The target is the guanine nucleotide exchange factor MSS4 homolog from Gamasina.

Target sequence (possibly a single domain): MSTEIVRDGKNKFQIQCPHCSSRILCEQTGAYLKQEMQVPKPDCVEETFETLEEFWKVESLMTFENIGMTKPSPSGVRYLTCCDCERGPLGIFDSPNDTAFVAIARVKNEPDSK

Starting antibody Fv, numbered sequentially along each chain: VH: EVQLQQSGPELVKPGASVKISCKTSGYTYSNPHMYWVKQSLGKSLEWIGGNYGPGIEPTYKQFFKGKATLTVDKSSSTAYMELRSLTSEDSAVYYCARRPGKNGMFMGFWGQGTSVTVSS VL: DIVMTQSQKFMSTSVGDRVSVTCKSSQNVGHKLAWYQQKPGQSPKALIYSISNRASGVPDHFTGSGSGTDFTLTISNVQSADLAEYFCQQYSPFLSTFGGGTKLEIK

In silico complex, binder last:
Amino acid sequence: MSTEIVRDGKNKFQIQCPHCSSRILCEQTGAYLKQEMQVPKPDCVEETFETLEEFWKVESLMTFENIGMTKPSPSGVRYLTCCDCERGPLGIFDSPNDTAFVAIARVKNEPDSK
Amino acid sequence: EVQLQQSGPELVKPGASVKISCKTSGYTYSNPHMYWVKQSLGKSLEWIGGNYGPGIEPTYKQFFKGKATLTVDKSSSTAYMELRSLTSEDSAVYYCARRPGKNGMFMGFWGQGTSVTVSS
Amino acid sequence: DIVMTQSQKFMSTSVGDRVSVTCKSSQNVGHKLAWYQQKPGQSPKALIYSISNRASGVPDHFTGSGSGTDFTLTISNVQSADLAEYFCQQYSPFLSTFGGGTKLEIK
């Protein structure tokens, strides 16, 4: 799975929103990272989390084609959302290090076959 | 045809606030994205910030934090920019602008501009 | 912040000429580079996005090129209607900046 979507340690294909197909990252712009992180569950009324293990690490917000950031949650964490359809969370933002982590499980990592 | 219709010119005193409206018609993309741009007389275009929708925090150029407040009313397809504590340096034409669709944050559609004059 | 520099504030040309407007960014902006035309008394109009893609309805005598930090808007076969100020812009979800502008005069 990860070797099919990773080339030279970066995303092999552009990264798209799974809901509206808006481009989030161009190819070869996110660094593959395998690390456990707590990410909010989608479509939950109460803030609940799940552990995800694979991310595209982005160290400059200027790299994104389309991404938005929520206001801080009650816990002080900011989450990534699609600016086009407003759906997420697609990942998390580490404010101290100015670094974004796009969850591979929450985005489209390869084009549709045809 | 997409049209962005801005509120009319403002002549105001120093220290006042002004709220500029920008109503969109003919836009088939549902997202309430709006960018705001300042152009002082004889000067370049200056990006103020963008409002991307109610769940997404507005972004501002650092200089405009505390000066400008961006809001949107989705039910009326109208975006607003409030400028507070006006000085003569705030005298300019202000534009609203939107992207033409998804994928890309460039300004494909522009309002006609709103002139703000701050007179002593 | 990213600074966008248009080193020539004024350019003078003649109908039928080819002119190039340059723009330099203080850091790599990828493909997120646009060009705008502002005719006297009018709102800006998008010409080019993603370095080289013409916006809808823009004539093909406007072309964009460049990469990394160096970008060019080329106007071939200049016409009197091309009298305008031209601005480059880097765009991103969180910060956008414009160049200082280049006024094109037609002799």

All structures and binding effects here come from calculation, not experiment.

## Step 1: Heavy-chain Ile56

Substituting heavy-chain Ile56 to Leu, in CDR-H2, is predicted to weaken binding. Ile lies against target Gly68, Cys83 and Glu86, whereas Leu rests on Thr70 instead. Light-chain His31 also loses its hydrogen bond to target Glu65. The isomers branch at different carbons, so shape probably matters here. The starting design remains the current lead.

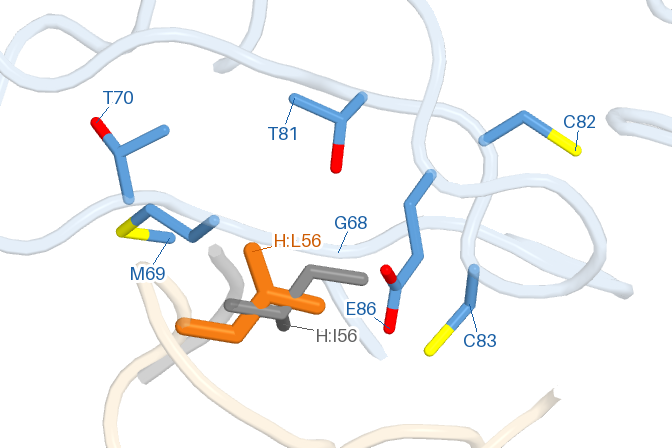
Heavy-chain Ile56 to Leu near target Gly68, Thr70, Cys83 and Glu86, with the old side chain gray, the new one orange and target residues blue. In every panel, a dashed line is a polar contact in that particular model; a bond that most other predictions lack is treated as absent in the text.

## Step 2: Heavy-chain Glu57 and Lys102

Heavy-chain Glu57 to Lys (CDR-H2), together with heavy-chain Lys102 to Asn (CDR-H3), makes the modelled interaction much weaker. Originally, Glu57 forms a salt bridge with target Arg78, a backbone hydrogen bond with Met69 and a contact with Lys71, while Lys102 hydrogen-bonds to the target Cys20 backbone. The variant cannot be placed reliably on the target. Charge repulsion at position 57 is plausible, but the two effects cannot be separated. Both substitutions are dropped.

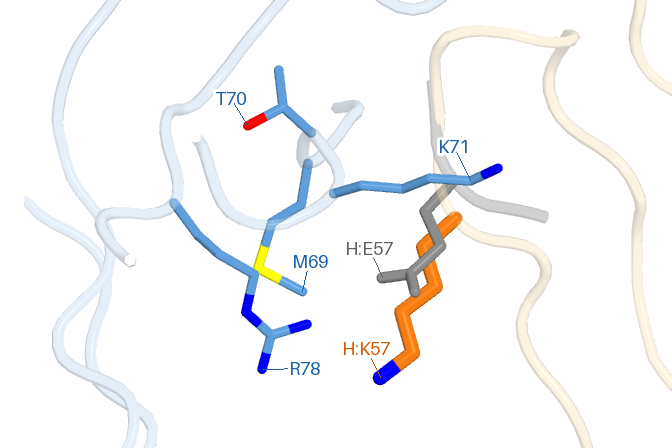
Heavy-chain Glu57 to Lys, with target Met69, Thr70, Lys71 and Arg78.

## Step 3: Light-chain Ser92

Light-chain Ser92 to Thr, in CDR-L3, is predicted to be tolerated. Both small hydroxyl side chains touch target Met62, although light-chain Leu95 loses its own contact with that methionine. An extra methyl group seems to fit without adding anything, and the current lead keeps Ser.

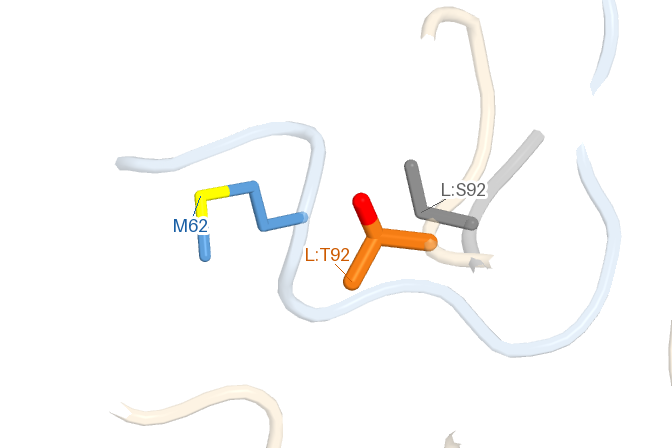
Light-chain Ser92 to Thr beside target Met62.

## Step 4: Light-chain Ser92

Light-chain Ser92 to Tyr is strongly disfavored by the calculation. Tyr still touches target Met62, but light-chain Lys32 loses its hydrogen bond to the Met62 backbone, and light-chain Phe94 leaves target Met69. The bulky ring probably unsettles its neighbors, so Ser stays.

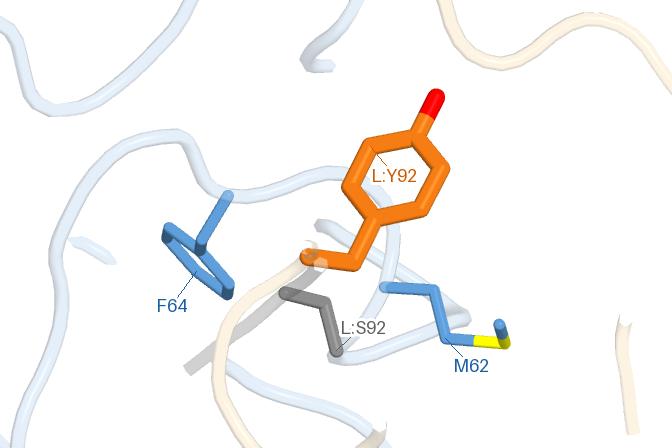
Light-chain Ser92 to Tyr, with target Met62 and Phe64.

## Step 5: Heavy-chain Pro54

Changing heavy-chain Pro54 to Leu, in CDR-H2, underperforms in silico. Pro only grazes target Glu86, and Leu makes no lasting contact. So small a difference explains little, though proline's rigid ring may help hold the loop in shape. Pro is retained.

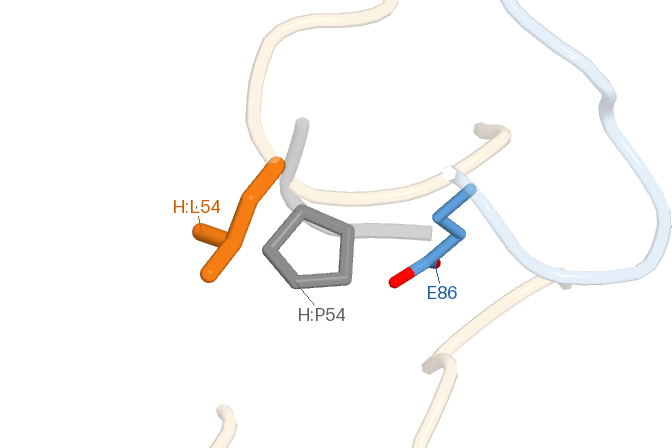
Heavy-chain Pro54 to Leu near target Glu86.

## Step 6: Heavy-chain Gly55

Heavy-chain Gly55 to Lys, also in CDR-H2, is predicted to strengthen binding. Gly merely brushes target Thr70, whereas Lys hydrogen-bonds through its backbone to target Glu86. A positive charge may also suit this acidic neighbor, although no salt bridge appears. This variant becomes the current lead.

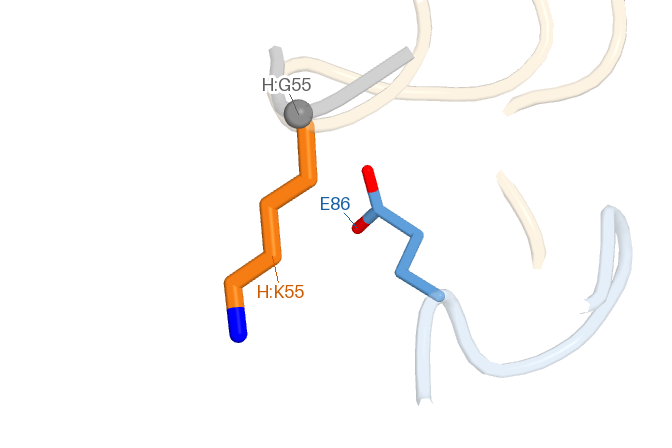
Heavy-chain Gly55 to Lys beside target Glu86.

## Step 7: Heavy-chain Glu57

With heavy-chain Glu57 to Leu, the modelled interaction gets weaker. Leu keeps the backbone hydrogen bond with target Met69 and lies against Thr70 and Lys71, but cannot form the salt bridge to Arg78. Light-chain His31 also loses packing against target Glu65. Hydrophobic contact apparently cannot replace the charge pair, and Glu stays.

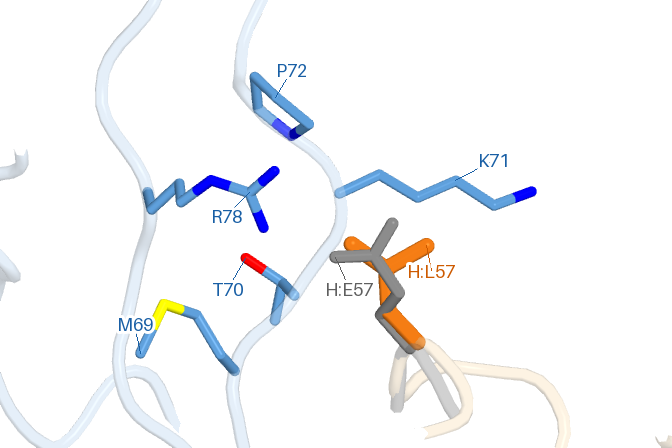
Heavy-chain Glu57 to Leu, with target Met69, Thr70, Lys71 and Arg78.

## Step 8: Heavy-chain Ile56

Heavy-chain Ile56 to Thr is predicted to be damaging. In the current lead, Ile sits against target Gly68, Thr81 and Cys83. Thr touches Gly68 and Met69 and hydrogen-bonds to Thr81, while light-chain Phe94 gains contact with target Gly68. Like Leu, however, Thr gives up Cys83, which suggests that nonpolar packing there matters more than the new bond. Ile is kept.

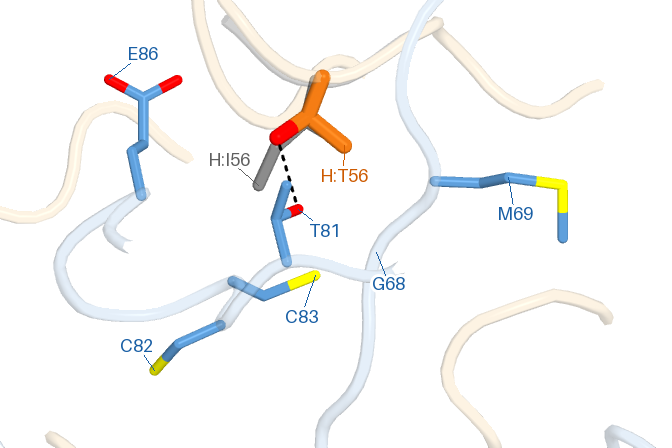
Heavy-chain Ile56 to Thr among target Gly68, Met69, Thr81 and Cys83.

## Step 9: Heavy-chain Lys55

Heavy-chain Lys55 to Arg leaves predicted binding essentially unchanged. Lys hydrogen-bonds to target Glu86 through its own backbone, while Arg bonds to the backbone of Glu86. Either long, basic residue seems to serve, and the current lead retains Lys.

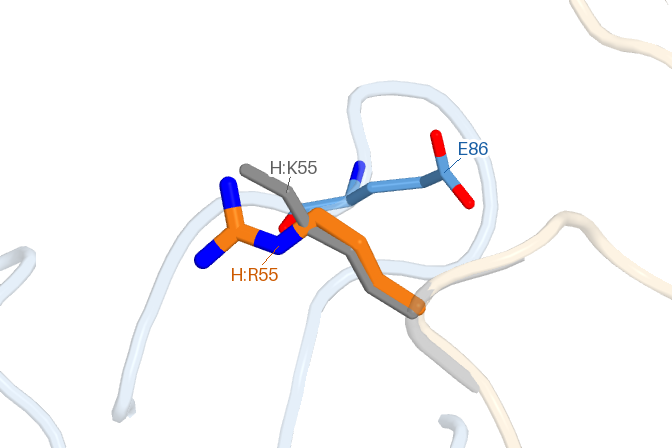
Heavy-chain Lys55 to Arg beside target Glu86.

## Step 10: Heavy-chain Gly104 and light-chain Gly30

Combining heavy-chain Gly104 to Glu (CDR-H3) with light-chain Gly30 to Leu (CDR-L1) outperforms the current lead in silico. Neither glycine makes a persistent target contact, nor does Glu104, and Leu30 only skims target Thr63.

Elsewhere, heavy-chain Asn31 gains hydrogen bonds to the backbone of target Cys83 and Asp84, and heavy-chain Lys102 settles against target Cys20. Light-chain His31 and Pro93 lose packing against target Glu65 and Asn66, respectively. Replacing flexible glycines may steady the loops, but neither substitution can be credited alone. Both are carried forward.

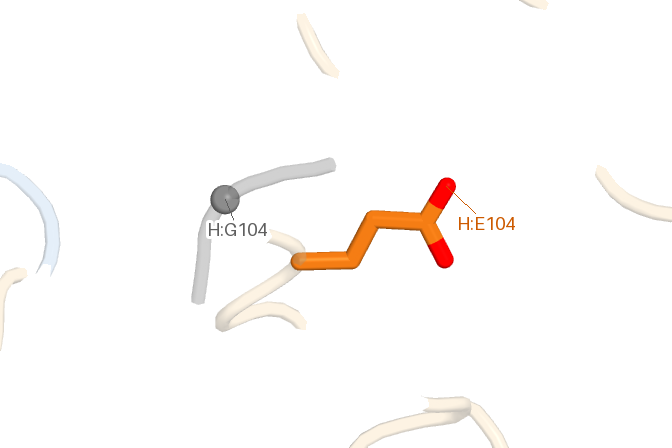
Heavy-chain Gly104 to Glu, with no target residue close enough to be drawn.

## Step 11: Heavy-chain Asn31

Heavy-chain Asn31 to Arg, in CDR-H1, is about neutral in the calculation. Asn hydrogen-bonds to the backbone of target Cys83 and Asp84. Arg keeps the Asp84 bond and trades the other for packing against Asp84 and Cys85. The exchange appears even, and Asn remains.

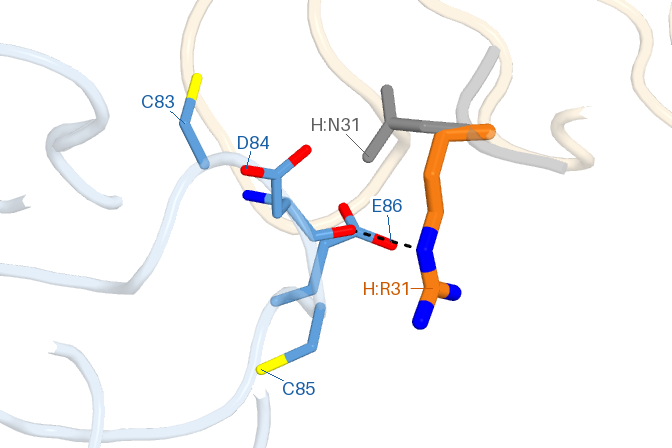
Heavy-chain Asn31 to Arg, with target Cys83, Asp84, Cys85 and Glu86.

## Step 12: Light-chain Ser92

The calculation disfavors light-chain Ser92 to Ile. Contact with target Met62 persists, but heavy-chain His33 loses its hydrogen bond and packing with target Cys83. Heavy-chain Arg99 exchanges a hydrogen bond to target Asn66 for one to the Cys83 backbone. Taken with Thr and Tyr, this suggests that the predicted penalty grows with size at position 92. Ser stays.

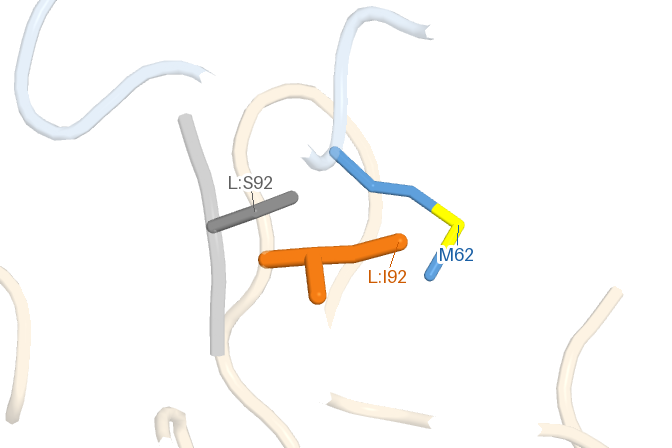
Light-chain Ser92 to Ile beside target Met62.

## Step 13: Heavy-chain Asn103

Binding is predicted to weaken with heavy-chain Asn103 to Gly, in CDR-H3. Asn hydrogen-bonds to target Ser22 and the Arg23 backbone, while Gly offers only its own backbone to Ser22 and Asp84. Heavy-chain His33 loses its hold on target Cys83, and heavy-chain Arg99 its bond to target Asn66. Removing the amide side chain may loosen this polar network, so the substitution is discarded.

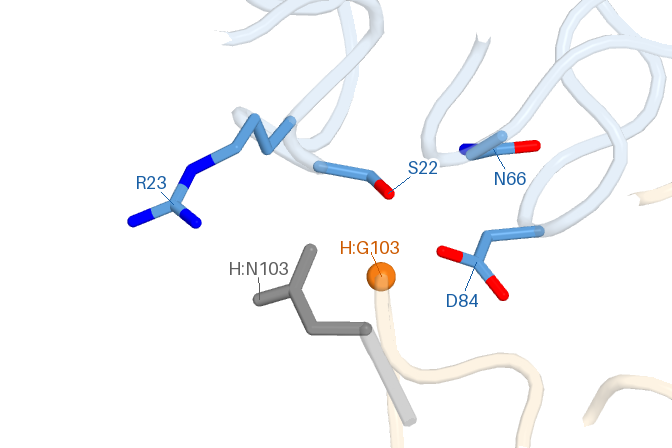
Heavy-chain Asn103 to Gly, with target Ser22, Arg23, Asn66 and Asp84.

## Step 14: Light-chain Lys32

Light-chain Lys32 to Met, in CDR-L1, is predicted to be advantageous. Lys hydrogen-bonds to the backbone of target Met62, Thr63 and Phe64, and both packs and forms a salt bridge with Glu65. Met keeps only the packing.

Meanwhile, heavy-chain Glu104 gains a salt bridge with target Arg23, though it also approaches the like-charged Glu65. Heavy-chain Asn31 swaps its bonds to the target backbone for one to the Asp84 side chain, and heavy-chain Lys102 leaves target Ser22. These contacts do not clearly explain the gain; perhaps Met avoids the cost of stripping water from a charged group. This design becomes the current lead.

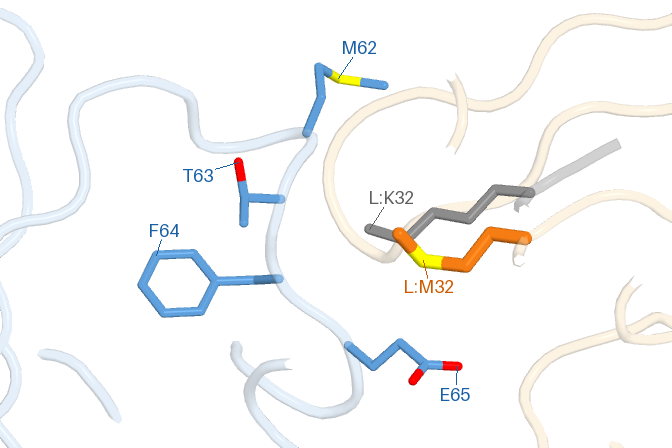
Light-chain Lys32 to Met, with target Met62, Thr63, Phe64 and Glu65.

## Step 15: Heavy-chain Met105

The modelled interaction gets weaker with heavy-chain Met105 to Asp, in CDR-H3. Met lies against target Glu65, Asn66 and Cys83, whereas Asp loses this packing and puts a negative charge near Glu65. Heavy-chain Glu104 also loses its salt bridge to target Arg23, among other nearby shifts. Lost packing and repulsion probably both contribute, and Met is retained.

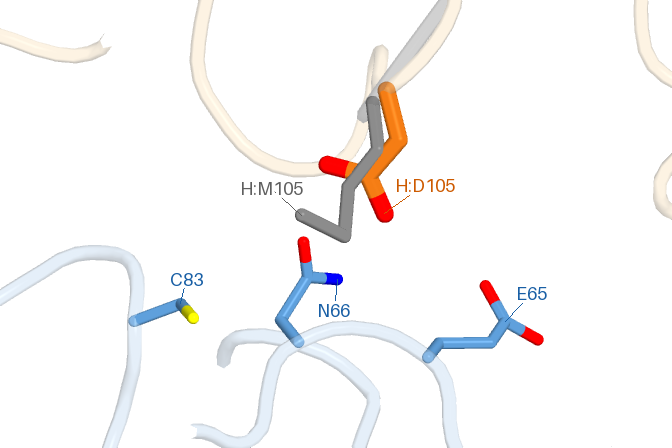
Heavy-chain Met105 to Asp, with target Glu65, Asn66 and Cys83.

## Step 16: Heavy-chain Ile56 and Glu57

Heavy-chain Ile56 to Val, paired with heavy-chain Glu57 to Asp, is predicted to be tolerated, with no clear gain. Val keeps the contacts with target Gly68 and Cys83 and adds Thr81. Asp preserves the Met69 backbone bond and Arg78 salt bridge, and adds a salt bridge with target Lys71. Heavy-chain Met105, however, loses contact with target Cys83. The pair seems to conserve the essential chemistry, but the current lead stands.

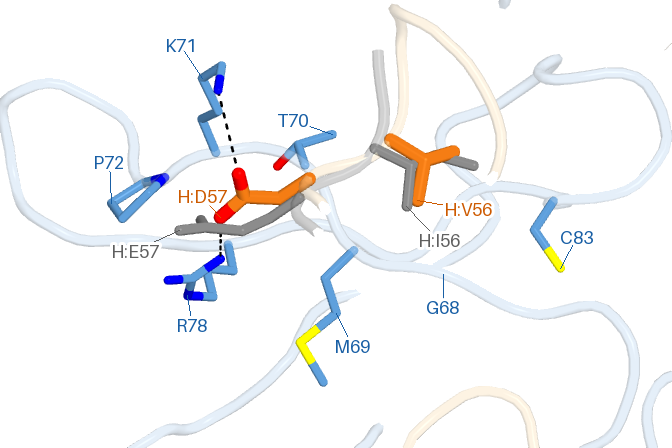
Heavy-chain Ile56 to Val and Glu57 to Asp, with target Gly68, Met69, Lys71, Arg78 and Cys83.

## The final design

The best design overall comes from step 14. It carries heavy-chain Gly55 to Lys and Gly104 to Glu, and light-chain Gly30 to Leu and Lys32 to Met. It far outperforms the starting design in silico, and its interface is predicted with confidence.

Final sequence: VH: EVQLQQSGPELVKPGASVKISCKTSGYTYSNPHMYWVKQSLGKSLEWIGGNYGPKIEPTYKQFFKGKATLTVDKSSSTAYMELRSLTSEDSAVYYCARRPGKNEMFMGFWGQGTSVTVSS VL: DIVMTQSQKFMSTSVGDRVSVTCKSSQNVLHMLAWYQQKPGQSPKALIYSISNRASGVPDHFTGSGSGTDFTLTISNVQSADLAEYFCQQYSPFLSTFGGGTKLEIK

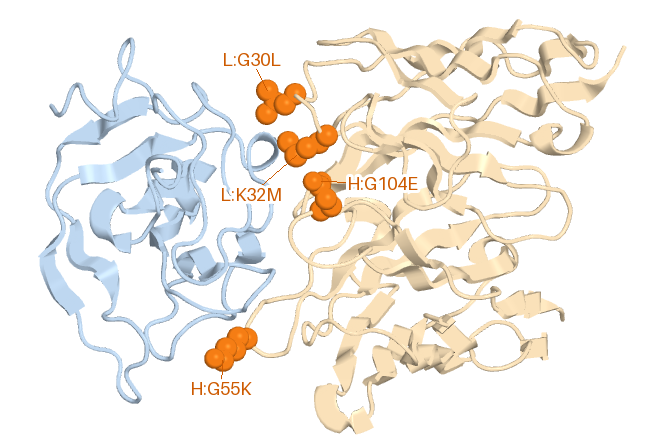
The whole final complex, with the target pale blue, the binder pale orange and side chains that differ from the start as orange spheres.

## What this target wants

Around target Cys83, the predictions favor nonpolar packing from heavy-chain Ile56 and Met105, joined by heavy-chain Tyr52. They favor an acid at heavy-chain 57, facing target Arg78 and Lys71; Val56 with Asp57 is an acceptable pair. Near target Glu86, they favor Pro at heavy-chain 54 and Lys or Arg at 55. Heavy-chain Asn103 is preferred to Gly, within a polar network where heavy-chain Arg99 pairs with target Asp84 and heavy-chain Glu104 with target Arg23.

Light-chain Pro93, Phe94 and Leu95 cover the target stretch from Leu61 to Met69, though none was varied. Beside them, the predictions favor small Ser or Thr at light-chain 92 and Met over Lys at light-chain 32. Light-chain Leu30 and heavy-chain Glu104 are supported only together.

The calculations argue against bulk at light-chain 92, Leu or Thr at heavy-chain 56, losing the acid at heavy-chain 57, and Asp at heavy-chain 105, next to target Glu65.